# A minibinder against LAMTOR5, substitution by substitution

The target is late endosomal/lysosomal adaptor and MAPK and MTOR activator 5 (LAMTOR5), from Sciaroidea.

Target sequence: MEQDIDNVLKGIMSSSTTVGCLVANNQGLCIEKRGDISPNTAGLATAILCQASKLEPNSNAPIVALETGKKTCLIHKHGITGVVYKEVAKQGAR

Starting binder sequence: NDNIVTLIIRFGNKPPYRIRFKADELLEEASIDDNGILTLVFKFIDPNTGETIYTRVEIPKDGSPPTVYKYRKKDDDEEEIEVVQ

Predicted structure:
Amino acid sequence: MEQDIDNVLKGIMSSSTTVGCLVANNQGLCIEKRGDISPNTAGLATAILCQASKLEPNSNAPIVALETGKKTCLIHKHGITGVVYKEVAKQGAR
Amino acid sequence: NDNIVTLIIRFGNKPPYRIRFKADELLEEASIDDNGILTLVFKFIDPNTGETIYTRVEIPKDGSPPTVYKYRKKDDDEEEIEVVQ
């Protein structure tokens, strides 16, 4: 039973700025997802992490973030790949 | 501006790699080409001209710094506007 993954994703989705999140295996297949995020993002995130890791191949897996004024996509691997999509609050004054 | 995307790649506590570019969406596509180069494509629609400008970020497998290209796509043709970084 994937209760630990479900509990983690539920906790992530409790933030009002989180639009979606997912977890992918090492082949880039979506294991679980919540919210407004495409399962195809799993393959994209895994590909990004794979190539980013080659910048420093002797290091642990990197944290990859794609930040805009309106959205943030955070990608991190700890055993499996996690992706969090956030929207910046509409009252963000910067 | 509001449409600036920052790609941040951080290994542990080391200073991160940072690449900034304009994009309308966070990510349009990702692919790996025949040379093992990861390509990320972002889209920006200029509100003044209606032009679609694409930003392509290429991350080579050999550890070279990422490069950024901007191009437009009209009538299924691609025209490179500038190479950044």

All structures and binding effects described here come from computation, not measurement.

Design 1. The starting binder, our first working design, takes R to W at position 10 in strand 1 and Y to L at position 17 in strand 2. The variant is predicted to associate with the target about as readily as before. W10 keeps the backbone hydrogen bond to target I63 and adds packing against target I63 and A65. L17, however, gives up the tyrosine's contact with target L55 and its hydrogen bond to target E56. Gain and loss may cancel, and neither substitution is kept.

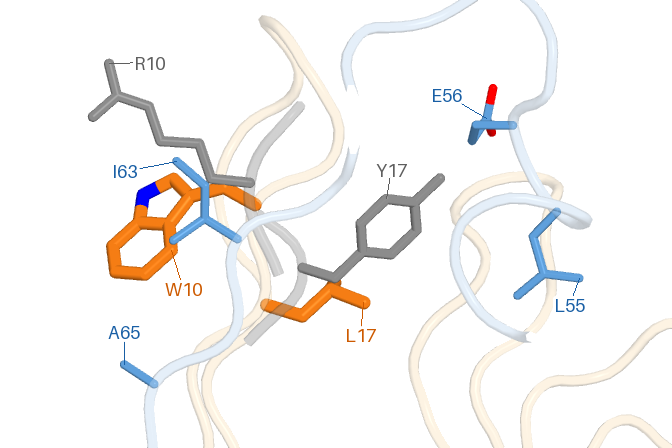
R to W at position 10 and Y to L at position 17, with old side chains gray, new ones orange, and target L55, E56, I63 and A65 blue. Each close-up shows one of several predicted models, with close polar atoms joined by dashes; the discussion ignores those that don't recur across predictions.

Design 2. I to M at position 32 in strand 3 comes with D to N at loop position 75. Predicted affinity improves. Where I32 only grazes target Q51, M32 makes a backbone hydrogen bond to it and lies against K54 and L55 on the same helix. Position 75 has no steady contact either way, so methionine's longer, flexible side chain is the likelier cause, though it is not tested alone. Both substitutions enter the working design.

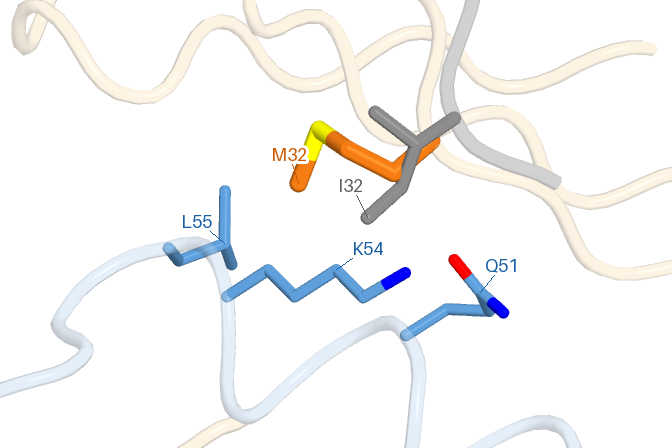
I to M at position 32 beside target Q51, K54 and L55, with the old binder overlaid on the new pose.

Design 3. The substitutions are A to V at position 30 in strand 3 and L to V at position 40 in strand 4. Per the model, they probably impair recognition of the target. V30 adds target I48 to alanine's contacts with target A47 and Q51, but binder L27 loses target I48 and binder L38 loses target A52. Neither residue at position 40 holds the target, so shortening it could matter through the binder's own packing. The pair is dropped.

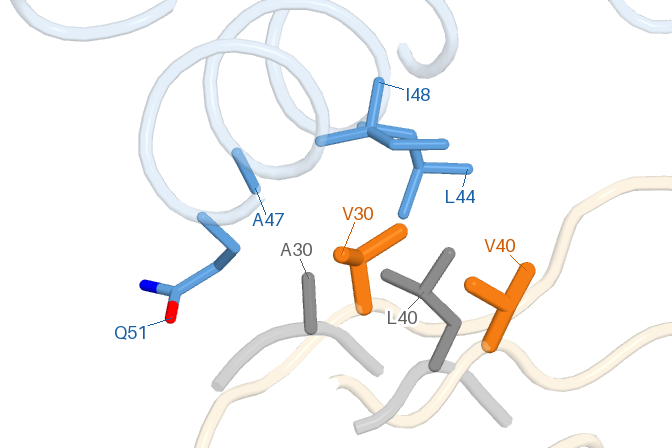
A to V at position 30 and L to V at position 40, with target L44, A47, I48 and Q51.

Design 4. Y to V at position 17 is paired with L to F at position 38 in strand 4. This variant is predicted to associate far less readily than the working design. Beforehand, binder Y17 engages target L55 and E56, and binder L38 rests on target Q51, A52 and L55. Afterwards, no reliable bound arrangement emerges, so crowding by the new ring is only a guess. Neither substitution is kept.

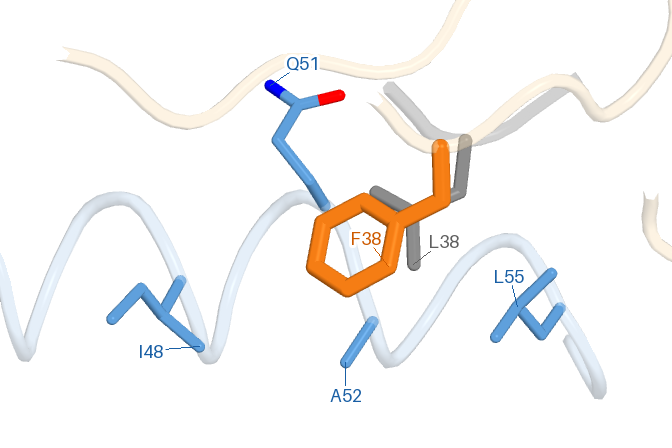
L to F at position 38, with target I48, Q51, A52 and L55.

Design 5. L to Y at position 7 in strand 1 accompanies K to H at loop position 14. Predicted affinity is severely compromised. In the working design, L7 packs against target L66 and K14 forms a salt bridge with target E56. The variant cannot be placed on the target with confidence. Tyrosine may be too bulky, and a mostly neutral histidine would replace lysine's charge poorly, but these effects cannot be separated. Both are discarded.

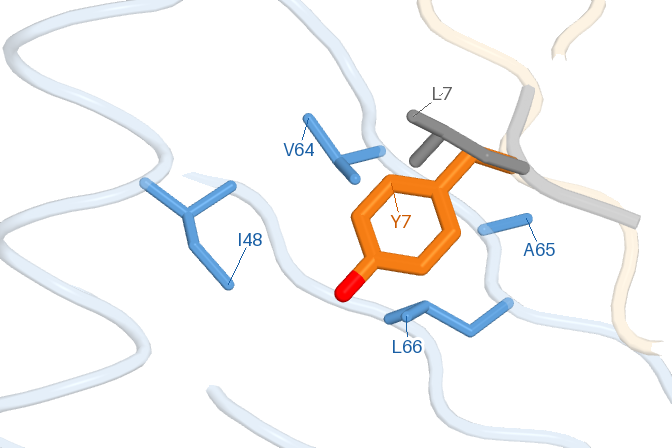
L to Y at position 7, with target I48, V64, A65 and L66.

Design 6. The sole substitution is F to M at position 11, in the loop after strand 1. The model suggests that it probably weakens recognition. F11 spans target S53, L55, E56, S59 and P62, where the helix gives way to a loop, whereas M11 retains only L55, E56 and P62. The binder shifts, its I9 loses target A52 and P62, and its Y17 loses the hydrogen bond to target E56. The broad, rigid ring seems to steady the surrounding interface, and F11 stays.

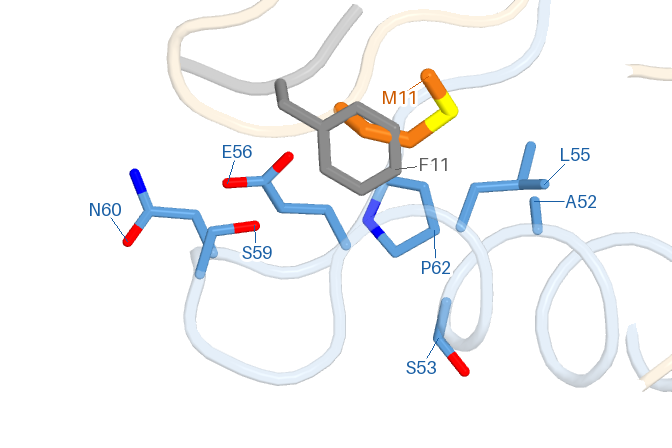
F to M at position 11, with target residues including S53, L55, E56, S59 and P62.

Design 7. With L to M at position 26 in strand 3, the binder is expected to associate less readily than the working design. L26 touches target L66, while M26 finds no steady partner, and binder L38 also loses target A52 and L55. Hydrophobicity alone is apparently insufficient here, perhaps because a flexible chain settles poorly on this surface. The substitution is dropped.

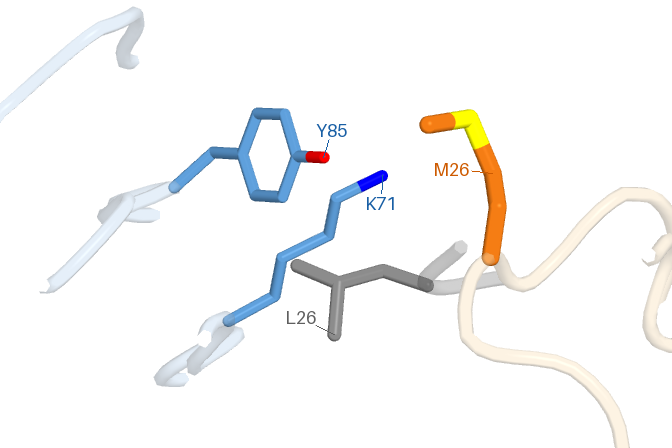
L to M at position 26 near target K71 and Y85, with the old binder overlaid on the new pose.

Design 8. Strand 3 takes L to F at position 26 and L to P at position 27. Computed affinity improves. F26 keeps target L66 and reaches target C73, while P27 keeps target I48 and trades target L44 for L66. Two rigid rings may suit this nonpolar patch between the target's helix and sheet, although neither can be credited separately. Both are carried forward.

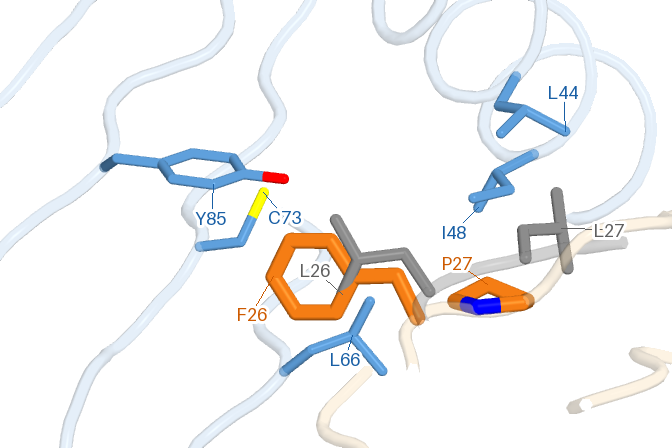
L to F at position 26 and L to P at position 27, with target L44, I48, L66, C73 and Y85.

Design 9. A to V at position 30 now appears alone. Per the model, it probably enhances recognition. Alanine here touches target I48 and Q51; valine's extra methyl groups extend the contact to target A47, and binder P27 gains target L44. This casts suspicion on position 40 in design 3, though the changed neighbours at 26 and 27 could also explain the difference. V30 joins the working design.

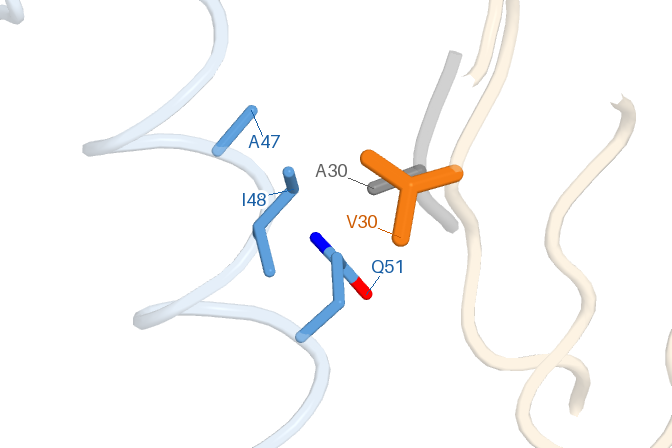
A to V at position 30, with target A47, I48 and Q51.

Design 10. V to T at position 5 in strand 1 comes with L to Y at position 38. The variant is predicted to associate less readily than the working design. Position 5 skims target L66, E67 and T68 either way. Y38 preserves leucine's contacts and adds a hydrogen bond to the backbone of target I48. Binder F26 gains partners but loses target Y85, while binder I9 loses target L55 and binder P27 loses target L44. The larger ring may unsettle more packing than its hydrogen bond repays. Neither substitution is kept.

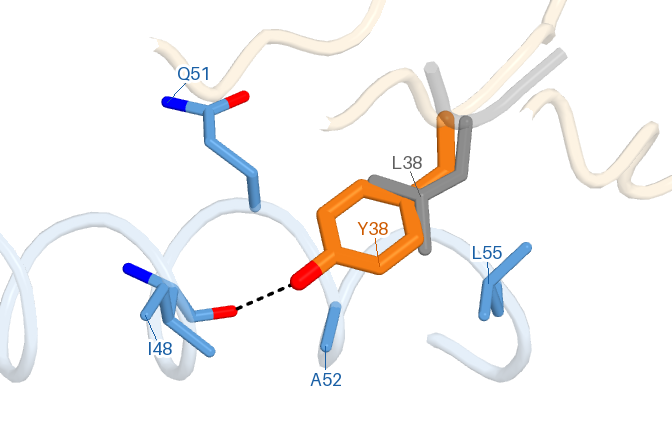
L to Y at position 38, with target I48, Q51, A52 and L55.

Design 11. The substitutions are M to K at position 32 and L to M at position 38. Predicted affinity is compromised. M38 still covers target Q51, A52 and L55, but K32 loses both the backbone hydrogen bond to target Q51 and the packing against target K54 and L55. A positive charge near target K54 is a plausible culprit, though position 38 may contribute. The working design stands.

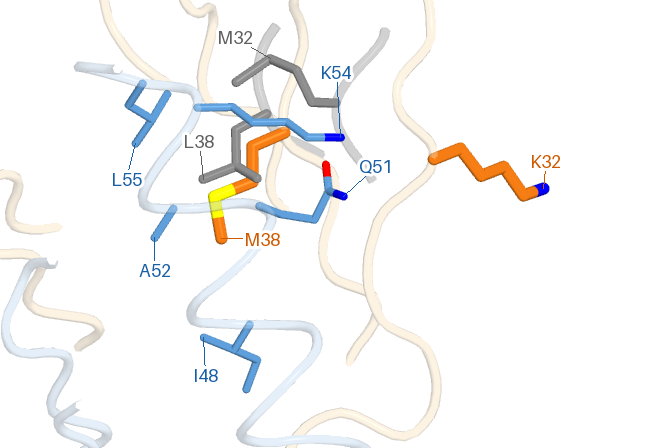
M to K at position 32 and L to M at position 38, with target I48, Q51, A52, K54 and L55.

Design 12. Two loop residues change, E to M at position 25 and P to K at position 47. According to the model, recognition is probably enhanced. E25 only brushes target L66 and Y85, whereas M25 nestles among target L66, T68, K71, T72, C73 and Y85. Position 47 makes no steady contact before or after. The new packing is a tempting explanation, but a paired change cannot establish it. Both substitutions are carried forward.

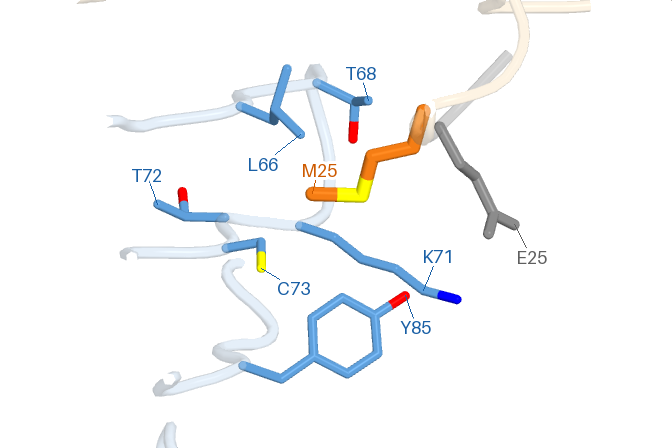
E to M at position 25, with target L66, T68, K71, T72, C73 and Y85.

Design 13. Y to R at position 17 is combined with M to E at position 25. The variant is expected to associate about as readily as the working design. R17 keeps the contact with target L55 and replaces the hydrogen bond to target E56 with a salt bridge. E25 packs against only target T68 and Y85, but forms a hydrogen bond to the latter. The changes could each be neutral or could offset one another, and neither is kept.

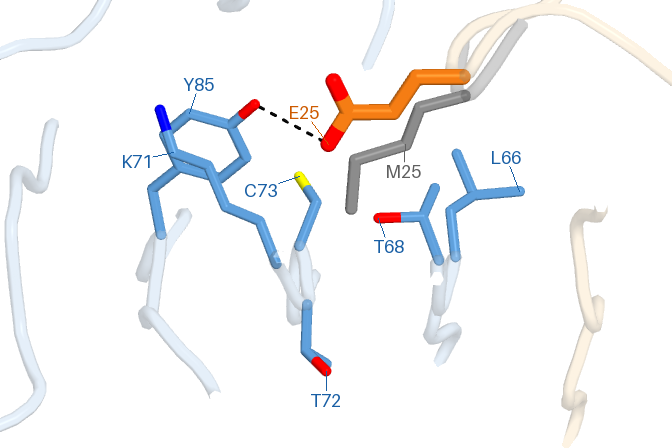
M to E at position 25, with target L66, T68, K71, T72, C73 and Y85.

Design 14. D to S at position 2, in the binder's N-terminal loop, leaves predicted affinity essentially unaltered. D2 has no steady partner and S2 merely grazes target T68, so this position seems too peripheral for its charge to matter. D2 stays.

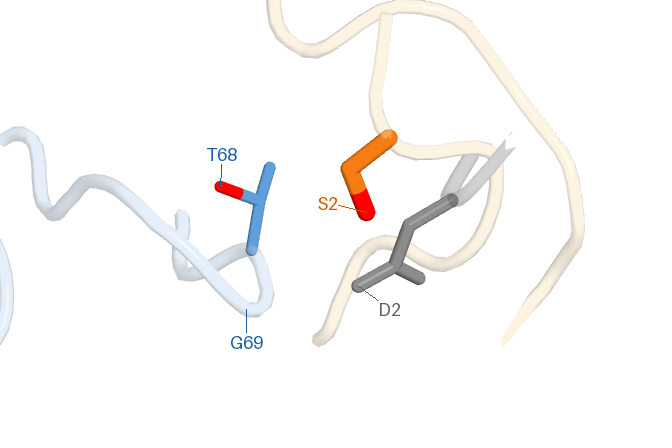
D to S at position 2, with target T68 and G69.

Design 15. Y to R at position 17 is paired with D to E at position 77 in strand 7. Per the model, recognition probably remains intact. Neither residue at position 77 engages the target. Arginine appears to do both of tyrosine's jobs, laying its hydrocarbon stem on target L55 and offering a polar tip to target E56. The working design is unchanged.

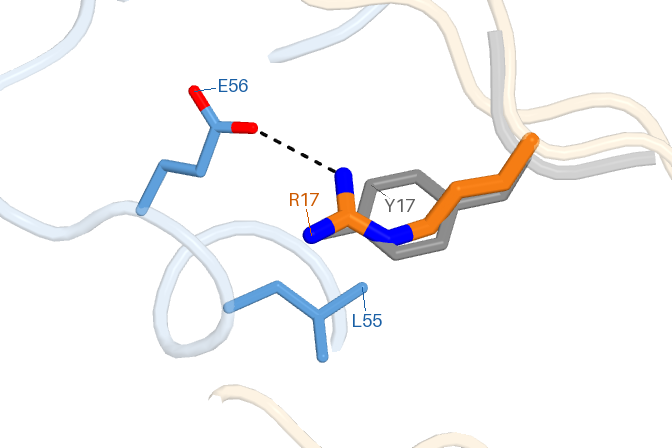
Y to R at position 17, with target L55 and E56.

Design 16. With L to P at position 38, the binder is predicted to associate far less readily than the working design. P38 touches target Q51 and K54 but no longer A52 or L55. Binder M32 and K61 also lose target L55, and M32 loses its backbone hydrogen bond to target Q51. Proline lacks both leucine's reach and a backbone NH, so it may distort strand 4 and displace its neighbours. L38 stays.

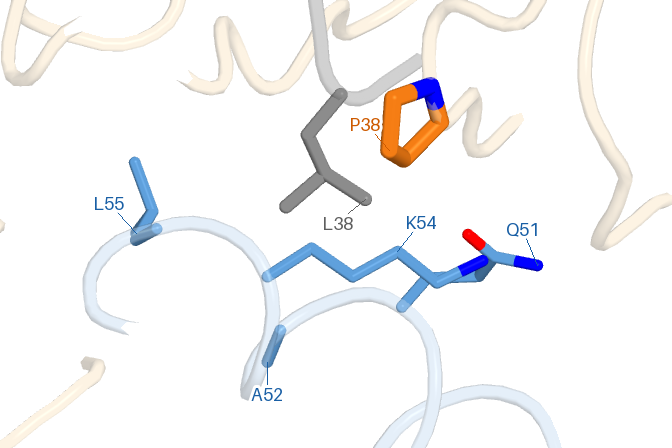
L to P at position 38, with target Q51, A52, K54 and L55.

Design 17. F to V at position 11 comes with I to K at position 59 in strand 5. Computed affinity falls sharply. V11 keeps target L55 and E56 but misses S53, S59 and P62, and binder I9 loses target A52 and P62. Binder K59 still touches target L55, as isoleucine does. The resemblance to design 6 points to the missing ring, although a charge beside that leucine could add to the cost. Both are discarded.

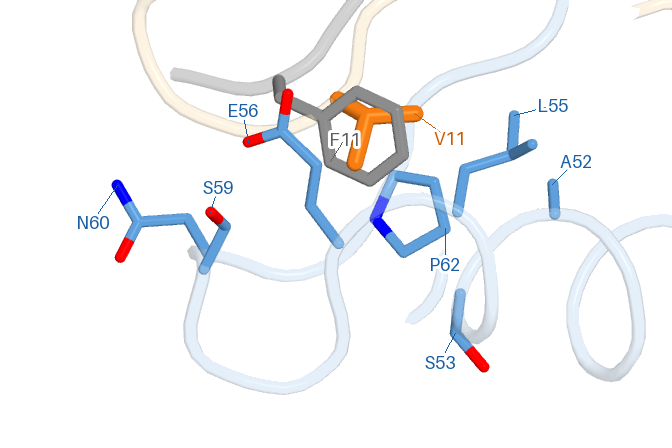
F to V at position 11, with target residues including S53, L55, E56, S59 and P62.

Design 18. M to E at position 25 is made alone. The model indicates that recognition is probably about the same. Methionine's broad packing gives way to contact with target T68 and Y85, plus a hydrogen bond to Y85 that may compensate. M25 therefore cannot simply take the credit for design 12. Binder K47 may contribute, but the contacts do not explain how. The working design keeps M25.

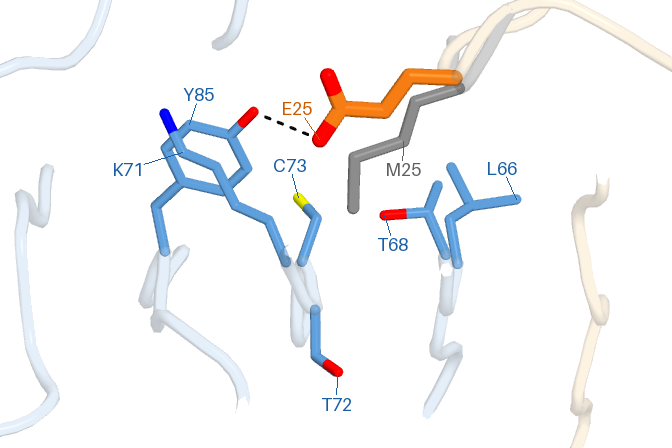
M to E at position 25, shown among target L66, T68, K71, T72, C73 and Y85.

The best overall is design 12, which is predicted to bind far better than the start, with a confidently modelled interface. Its new residues are M25, F26, P27, V30, M32, K47 and N75.

Final binder sequence: NDNIVTLIIRFGNKPPYRIRFKADMFPEEVSMDDNGILTLVFKFIDKNTGETIYTRVEIPKDGSPPTVYKYRKKNDDEEEIEVVQ

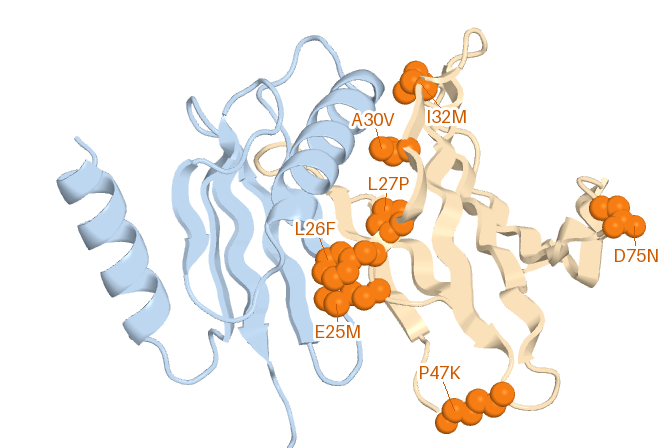
The final complex, with the target pale blue, the binder pale orange, and side chains that differ from the start as orange spheres.

The predictions favor a binder whose first strand extends the target's sheet, with backbone hydrogen bonds from binder T6, I8 and R10 to target E67, A65 and I63. Aliphatic side chains at binder positions 7 and 9 pack beside this pairing, and position 11 does best with an aromatic ring at the end of the target's helix. Binder K14 supplies a positive charge to target E56, while position 17 accepts tyrosine or arginine about equally.

Along the target's helix, the predictions favor fitted nonpolar side chains on the binder: valine at 30, methionine at 32 and leucine at 38. Binder F26 and P27 together cover the patch around target L44, I48 and L66, and position 25 tolerates methionine or glutamate. They disfavor a smaller side chain at 11, methionine at 26 and especially proline at 38. On the weaker evidence of paired substitutions, they also caution against aromatic rings at 7 or 38, histidine at 14, lysine at 32 or 59, and a shorter side chain at 40.